A tyrosine on a helix of our target, a DinB-like domain-containing protein from Deinococcus, meets all three CDR loops of the starting nanobody. Around it lie hydrophobic helical surfaces and more polar loops. Nobody has measured binding here: every structure and outcome comes from a prediction model.

The target sequence is: MGIKARHLIGLAALGGLAWYLRDKNLTHVIARGALDFPASKQNPSQLLKALEDTQTQLSRKFRDLPDTPENRKQLGHILAIERWGTNRLKVFNGAEYHKDSSHEYYPADDATWEDLMNQFVETRLETIRVGQEALANGKDQKVEHNQLGPLSPAGWLKYLNYHAYLEATKFKKAEPVSTQEAQDSGSQTPGLQS

The starting nanobody is: QVQLQESGGGLVQPGGSLRLSCAASGLTDGIFAMGWFRQAPGKEREFVAMIDLIDGDTDYADSVKGRFTISRDNGKNTVYLQMDSLKPEDTAVYYCAAVGFGDPDVDDGDLSISWGQGTQVTVSS

Co-folded model of the target and the binder:
């Protein structure tokens, strides 16, 4: 993995070469502050409820989106990340750790939009089931995230939920079919019919 | 591709107050949290305060609870750190951070982290 913009977030005006060389340890610091620490303040019921609520909200959103190659790719990405993360969560439950990536978890290329929506529901249900066990089994344990370093079970669940939620803002709505040629504002004119 | 612009640092006497600001610009739609970290000379960067931009929850390091308050503007593009009852041990460079998700074509979960340049806070007699 080469240096990416997200790893080289600028510390502008610190002068020279050190400014451009972002320390990977800073990523781990932010992960603790943005994910693990906030998640540690929530009890398991709150975390699991948030996953359930997001599933319901996003499932409704997906039903209103057009079936396009771009939207299928985006939902496939959401699925891949969550499947990858849910499989990683199983390490808290006794599975053997091995480093893998979300590329191994993409849905079939020929999946229909309806197939993808159904897979999202199934995937989130699995996340909730595995996550509930991980919260009970691994509260003092951390498991490596490929980018963010070690995360607690609660941190993993917050990451997966927020990833799905925010990536879902990137879907494209259907292009307008036509511009309305006349408009009725709904305001009634006092005039009477003939 | 989020840019952060910080302001509000300076020199203050013990017991005094400062207000830090951090304005985010660029591709801000994917940000879910913003916050402040600090680094004292010879120490590791440490968490100070964070606000979750989705549900509004705030969190604080124990060392600053009751003295520091994080807040945001209505547009969610600027966060503030109100620092009251400042102590010499609060002396540090304070960094704003914004956390979100980046390009979906990137492997391994695509987290995007933006850091400000830091602003010096010095609490001294």
């Amino acid at each position: 993995m080469g240096i990416k913009a997200r790893h080289l977030i600028g510390l502008a005006a610190l002068g020279g070469l050190a400014w451009y060389l972002r320390d990977k340890n800073l990523t781990h610091v932010i992960a603790r502050g943005a994910l693990d620490f906030p998640a540690s303040k929530q009890n398991p019921s709150q975390l699991l409820k948030a996953l359930e609520d997001t599933q319901t909200q996003l499932s409704r959103k997906f039903r209103d989106l057009p079936d396009t190659p771009e939207n299928r790719k985006q939902l496939g990405h959401i699925l891949a990340i969550e499947r990858w993360g849910t499989n990683r969560l199983k390490v808290f439950n006794g599975a053997e750790y091995h480093k893998d990536s979300s590329h191994e978890y993409y849905p079939a290329d020929d999946a229909t939009w309806e197939d993808l929506m159904n897979q999202f529901v199934e995937t989130r249900l699995e996340t909730i089931r595995v996550g509930q066990e991980a919260l009970a089994n691994g509260k003092d344990q951390k498991v490596e995230h490929n980018q963010l370093g070690p995360l607690s079970p609660a941190g993993w669940l917050k990451y997966l939920n927020y990833h799905a939620y925010l990536e879902a803002t990137k879907f494209k709505k259907a292009e307008p079919v036509s511009t309305q040629e006349a408009q009725d504002s709904g305001s009634q004119t006092p005039g009477l019919q003939s | 591709q989020v840019q952060l612009q910080e302001s509000g640092g300076g020199l203050v006497q013990p017991g005094g107050s400062l207000r830090l600001s951090c304005a985010a610009s660029g591709l801000t739609d994917g940000i879910f949290a913003m916050g402040w970290f600090r680094q004292a000379p010879g120490k590791e960067r440490e968490f100070v305060a964070m606000i979750d931009l989705i549900d509004g929850d705030t969190d604080y390091a124990d060392s600053v609870k009751g003295r520091f308050t994080i807040s945001r503007d209505n547009g969610k593009n600027t966060v503030y750190l109100q620092m009251d009852s400042l102590k010499p041990e609060d002396t540090a460079v304070y960094y704003c951070a914004a956390v979100g998700f980046g390009d979906p074509d990137v492997d391994d979960g695509d987290l995007s982290i933006s850091w400000g340049q830091g602003t010096q806070v010095t609490v001294s007699s």

Numbering runs sequentially along each chain, without an antibody scheme, and that central tyrosine is the target's Tyr162. Substitutions are always in the nanobody. Each candidate is built from and compared with the reference, meaning the best design so far.

## Neighbors in CDR1

What does Ile31His+Phe32Leu do in CDR1? Predicted binding is much weaker. Position 31 only grazes target Leu166 either way, while Leu32 keeps the phenylalanine's contacts with target Ala34, Tyr162 and Leu166 but loses Leu35. The pose shifts, and binder Asp52 loses its salt bridge to target Lys158. Neither substitution can be singled out from this pair.

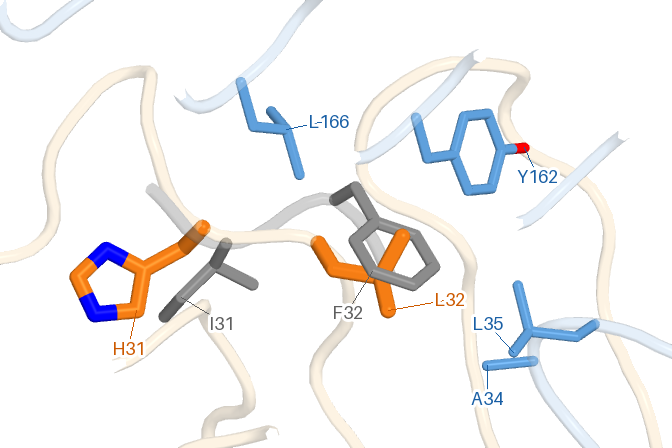
Ile31His+Phe32Leu near target Ala34, Leu35, Tyr162 and Leu166, with old side chains gray, new ones orange and target residues blue. Only one of the repeated predictions is pictured each time, with dashes for its possible hydrogen bonds; the text follows the consensus of the predictions, so the two can differ.

## Leucine at 106

How does Val106Leu fare in CDR3? The prediction is essentially unchanged, so the reference stays. Valine has no steady target contact, and the longer leucine merely brushes target Ser101 and His103. Binder Asp105 loses its salt bridge to target Lys73 without evident cost.

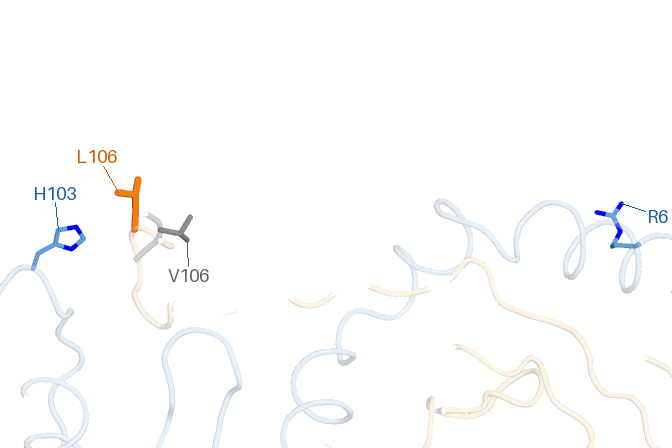
Val106Leu with target Arg6 and His103.

## An extra carbon at 99

Does Val99Ile, early in CDR3, make a difference? It is predicted to be tolerated, with no gain. Both side chains rest on target Ile30. Further along the loop, binder Asp108 gains hydrogen bonds to target Ser102, while links to target Lys73 and Lys170 disappear, and these changes may offset each other.

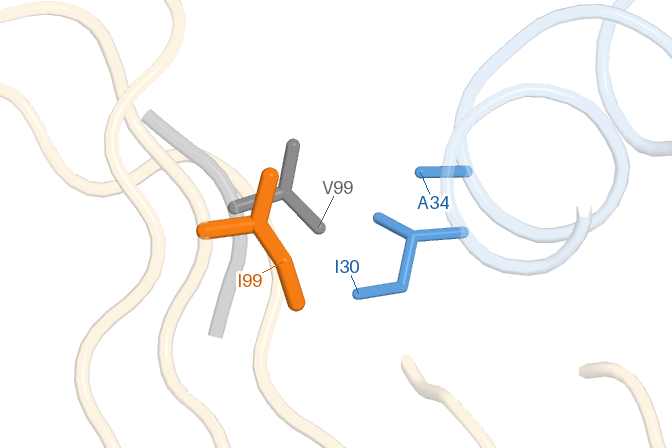
Val99Ile beside target Ile30 and Ala34.

## Tryptophans in CDR3

What follows from Asp105Trp+Ser112Trp? The pair is predicted to be severely damaging. Trp105 trades the salt bridge with target Lys73 for packing against Lys73 and Glu70, and Trp112, like the serine, finds no steady partner. The pose moves, and binder Asp110 loses its hydrogen bonds to target His77 and His163. The added bulk may unsettle the loop, though either tryptophan could be responsible.

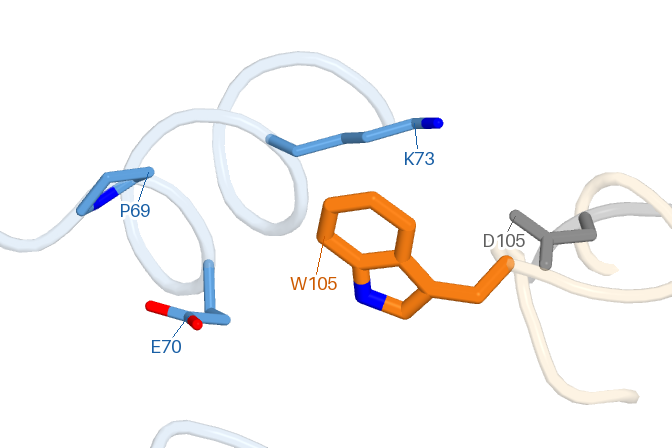
Asp105Trp next to target Pro69, Glu70 and Lys73.

## The end of CDR3

Where does Ser112Thr+Ser114Lys land? It comes out level with the reference and is not kept. Neither position holds a steady target contact before or after. The pose shifts and binder Asp110 again loses its histidine bonds, so that loss alone need not sink a candidate.

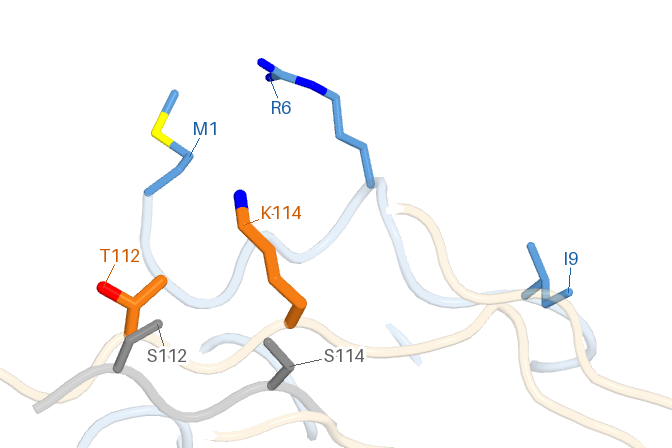
Ser112Thr+Ser114Lys with target Met1, Arg6 and Ile9.

## Glycine at 114

What happens when Ser114Gly removes a CDR3 side chain? The effect is computed to be neutral. Neither serine nor glycine engages the target, which fits the indifference to lysine here. Binder Asp108 picks up hydrogen bonds to target Ser102, but they bring no advantage.

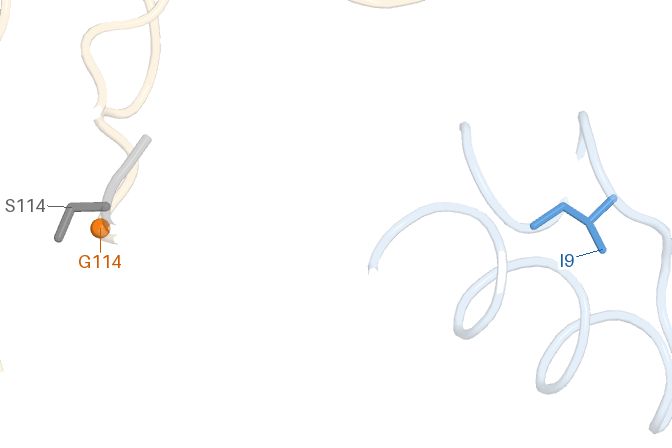
Ser114Gly with target Ile9.

## Position 32 by itself

What does Phe32Leu do alone? Predicted binding is about the same, and phenylalanine stays. In a shifted pose, leucine still lies against target Tyr162 and Leu166 but lets go of Ala34 and Leu35. A smaller hydrophobic residue seems sufficient, which suggests that the earlier CDR1 penalty came from Ile31His or from the combination.

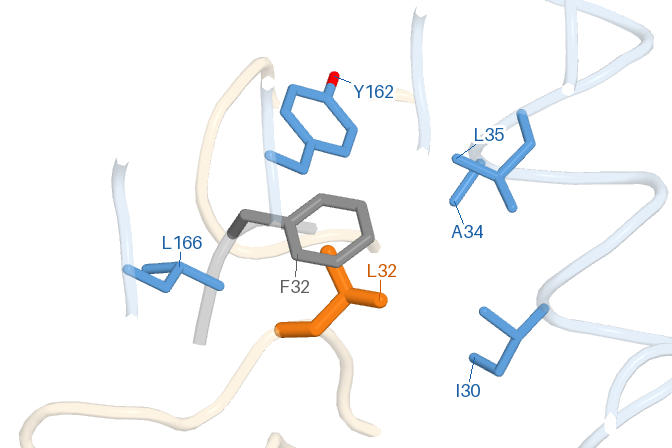
Phe32Leu among target Ile30, Ala34, Leu35, Tyr162 and Leu166.

## Serine in CDR2

How does the interface respond to Met50Ser? The substitution is computed to be unfavorable. Methionine packs against target Ala34, whereas serine hardly reaches the neighboring Gly33. Those small residues leave a flat stretch of helix, which probably needs a long nonpolar side chain from the binder to cover it.

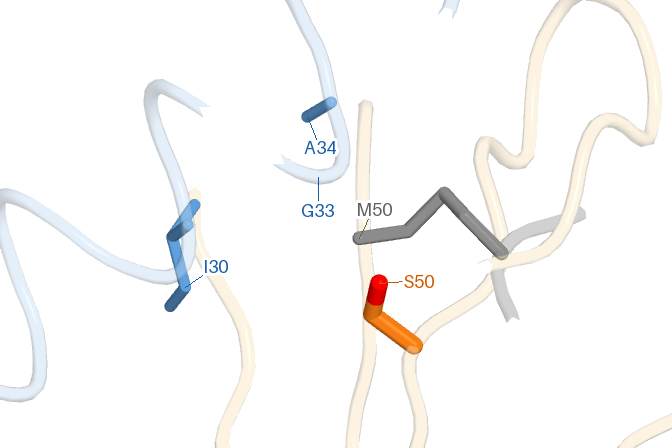
Met50Ser opposite target Ile30, Gly33 and Ala34.

## Positions 101 and 111

What comes of Phe101Tyr+Leu111Val in CDR3? This candidate falls far behind in the prediction. Tyr101 retains the ring's contacts with target Tyr159, Tyr162, His163 and Leu166, and adds a hydrogen bond to the Tyr159 backbone. Val111, like leucine, touches target Leu148 and bonds through its backbone to Gln147. The pose shifts and binder Asp110 loses its histidine bonds, but the local contacts do not explain so large a drop.

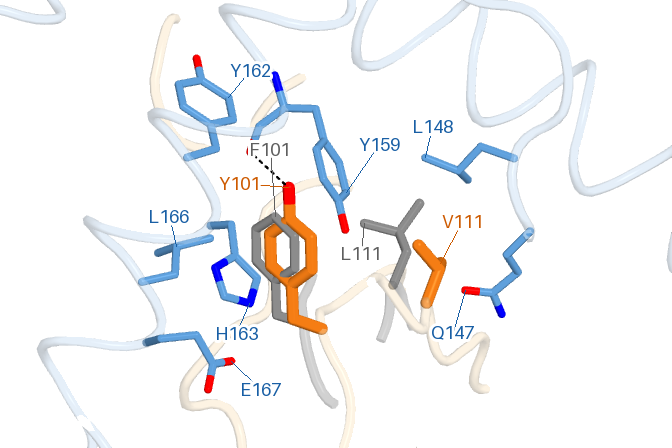
Phe101Tyr+Leu111Val with target Gln147, Leu148, Tyr159, Tyr162, His163 and Leu166.

## Tryptophan at 99

And how does Val99Trp compare? It is inferior by the score. Tryptophan still meets target Ile30, but the pose moves, separating binder Phe32 from target Leu35 and binder Arg45 from target Leu26. Since isoleucine is tolerated, the likely problem is too much bulk against the helix.

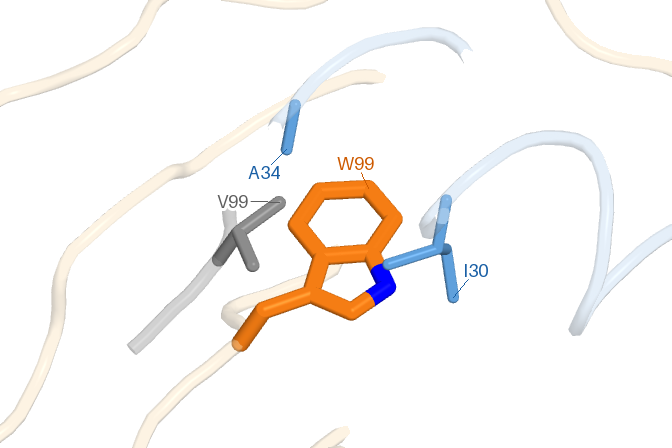
Val99Trp beside target Ile30 and Ala34.

## The middle of CDR3

What is the effect of Val106Pro+Asp107His? Predicted binding is stronger, and this candidate becomes the reference. Pro106 lightly touches target His77 and Ser102, where valine had no steady contact. His107 keeps the aspartate's packing against target His103 and adds a backbone hydrogen bond to Ser102. Proline may stiffen the loop in a useful shape, and removing a negative charge from this acidic stretch may help, but the credit belongs to the pair.

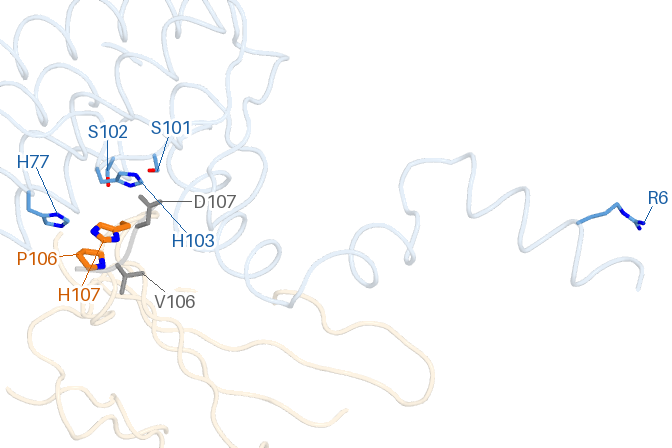
Val106Pro+Asp107His with target His77, Ser101, Ser102 and His103.

## Changing charges

Does Asp29Ser+Asp59Arg, spanning CDR1 and CDR2, alter the picture? The score hardly moves, and the reference stands. Position 29 stays peripheral, with serine skimming target Leu166 and Thr169. Arg59 leans on target Phe37 as aspartate did and also reaches Gly33. Neither residue at 59 forms a salt bridge, which may be why reversing the charge is tolerated.

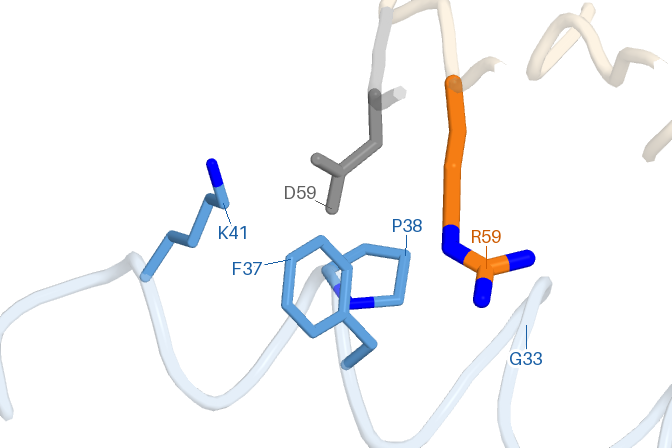
Asp59Arg near target Gly33, Phe37, Pro38 and Lys41.

## Histidine at 113

How does Ile113His play out late in CDR3? It finishes even in the prediction and is not carried forward. Histidine preserves the packing on target Thr27 and Ile30 and adds a hydrogen bond to Thr27. Binder Asp110, however, parts from target His77 and His163, so one polar gain may be balanced by losses elsewhere.

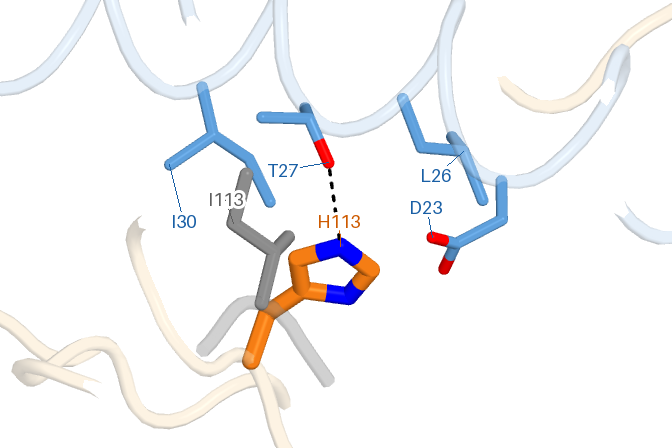
Ile113His with target Asp23, Leu26, Thr27 and Ile30.

## Position 111 by itself

What does Leu111Val do without a partner? It is predicted to be advantageous and joins the reference. Valine keeps the backbone hydrogen bond to target Gln147 and the packing on Gln147 and Leu148, and now touches Tyr159 too. Binder Asp110 gains its own backbone bond to Gln147, suggesting that the shorter side chain lets the loop settle closer. This casts suspicion on Phe101Tyr in the earlier pair, although the reference has changed since then.

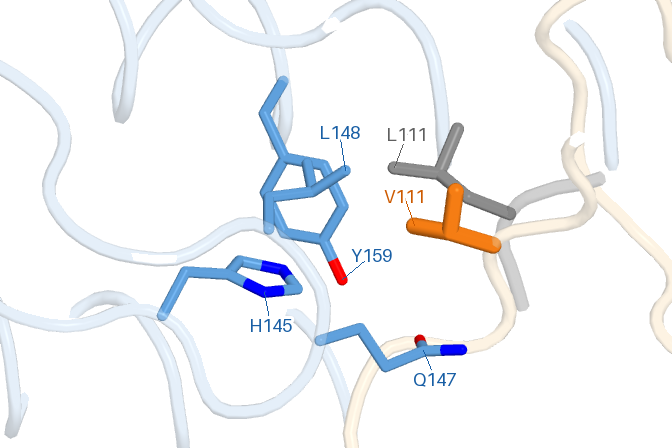
Leu111Val among target His145, Gln147, Leu148 and Tyr159.

## Isoleucine at 101

What happens with Phe101Ile? Predicted binding holds steady, so phenylalanine remains. Isoleucine gives up target Tyr159 and Tyr162, keeps His163 and Leu166, and reaches Glu167. Binder Asp55 also loses a hydrogen bond to target Tyr162. Hydrophobic packing at 101 may therefore matter more than an aromatic ring.

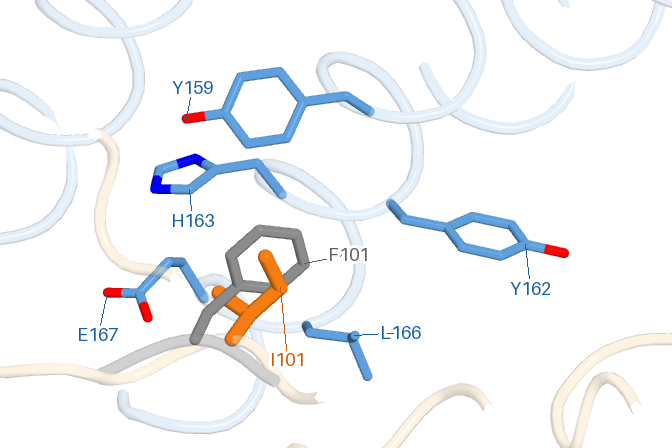
Phe101Ile against target Tyr159, Tyr162, His163, Leu166 and Glu167.

## Glutamate in CDR1

How does Ala33Glu affect the design? It comes out behind in the prediction. Alanine only grazes target Ala34, while glutamate presses against it without gaining a charged partner. Binder Ile54 loses target Tyr165, and binder Trp115 loses target Ile30. Despite some new packing elsewhere, a carboxylate against this nonpolar surface is probably costly.

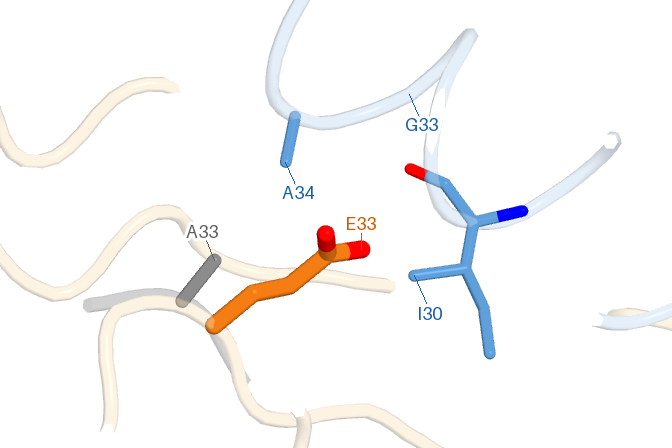
Ala33Glu facing target Ile30, Gly33 and Ala34.

## Serine at 100

What does Gly100Ser do in CDR3? The candidate is superior by the score and becomes the reference. Neither residue has a steady target contact. Binder Ala33 now packs on target Ala34, but the salt bridge from binder Asp52 to target Lys158 goes, as does binder Val99's contact with target Ile30. The contacts do not explain the gain, though serine may restrain a backbone that glycine leaves flexible.

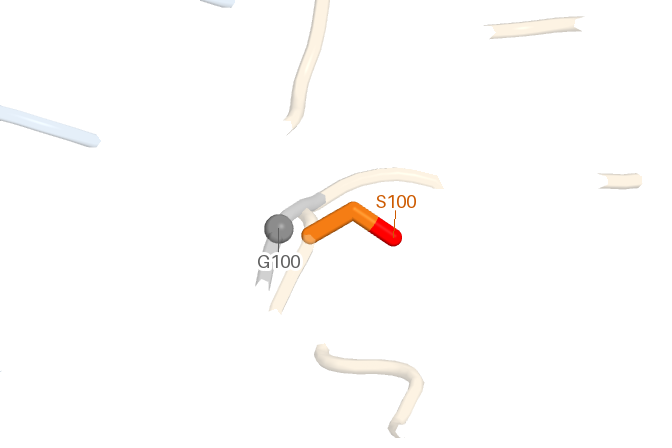
Gly100Ser, with no target residue close enough to be drawn.

## Position 33 in a new setting

How does Ala33Glu fare with Ser100 in place? It is computed to be strongly unfavorable. Alanine now sits against target Ala34, and glutamate makes only glancing contact there. Binder Phe32 loses target Leu35 and binder Trp115 loses target Ile30, although the Asp52 salt bridge to target Lys158 returns. Both results suggest that a long, charged side chain fits poorly here.

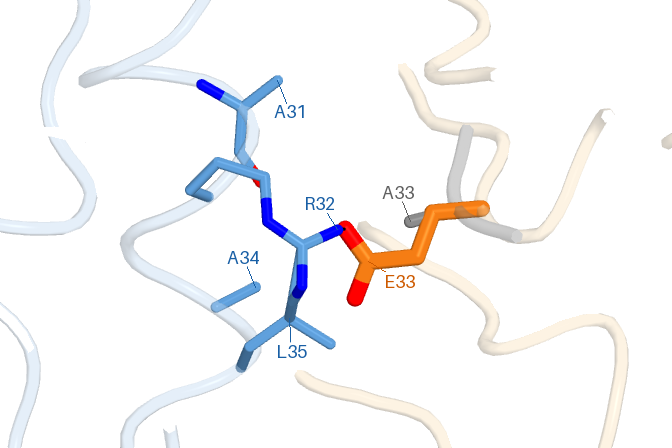
Ala33Glu with target Ala31, Arg32, Ala34 and Leu35.

## What this target wants

The best design carries Gly100Ser+Val106Pro+Asp107His+Leu111Val, all in CDR3. It comes out far ahead of the start, with a confidently predicted interface.

Its sequence is: QVQLQESGGGLVQPGGSLRLSCAASGLTDGIFAMGWFRQAPGKEREFVAMIDLIDGDTDYADSVKGRFTISRDNGKNTVYLQMDSLKPEDTAVYYCAAVSFGDPDPHDGDVSISWGQGTQVTVSS

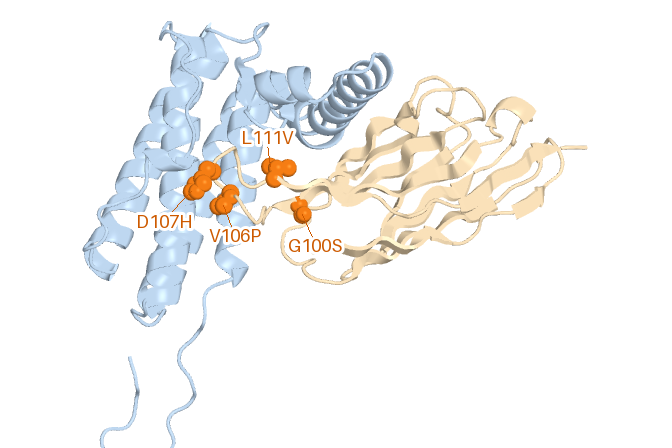
The whole final complex, with the target pale blue, the binder pale orange and side chains that differ from the start as orange spheres.

The predictions favor hydrophobic cover for the target's helices. Binder Phe32, Ile54 and Phe101 surround target Tyr162, with aliphatic replacements tolerated at 32 and 101, while binder Asp52 and Asp55 hydrogen-bond to it. The target helix from Leu26 to Ala34 is covered by framework Phe37, Phe47 and Trp115, together with Ile113 and Met50. Along this helix, the predictions prefer a long nonpolar residue at binder position 50, a small one at 33 and a modest one at 99.

Toward the target's polar loops, they favor CDR3 shape and backbone hydrogen bonds: serine at 100, proline and histidine together at 106 and 107 near target Ser102, and a compact valine at 111 against target Gln147 and Leu148. Binder positions 112 and 114 make no steady contact and accept modest changes.

The predictions argue against glutamate at 33, serine at 50 and tryptophan at 99. Histidine at 31, tyrosine at 101 and tryptophans at 105 and 112 are also suspect, though they appear only in pairs. An extra hydrogen bond or salt bridge is no guarantee of stronger predicted binding, and the fit of the whole loop appears to count for more.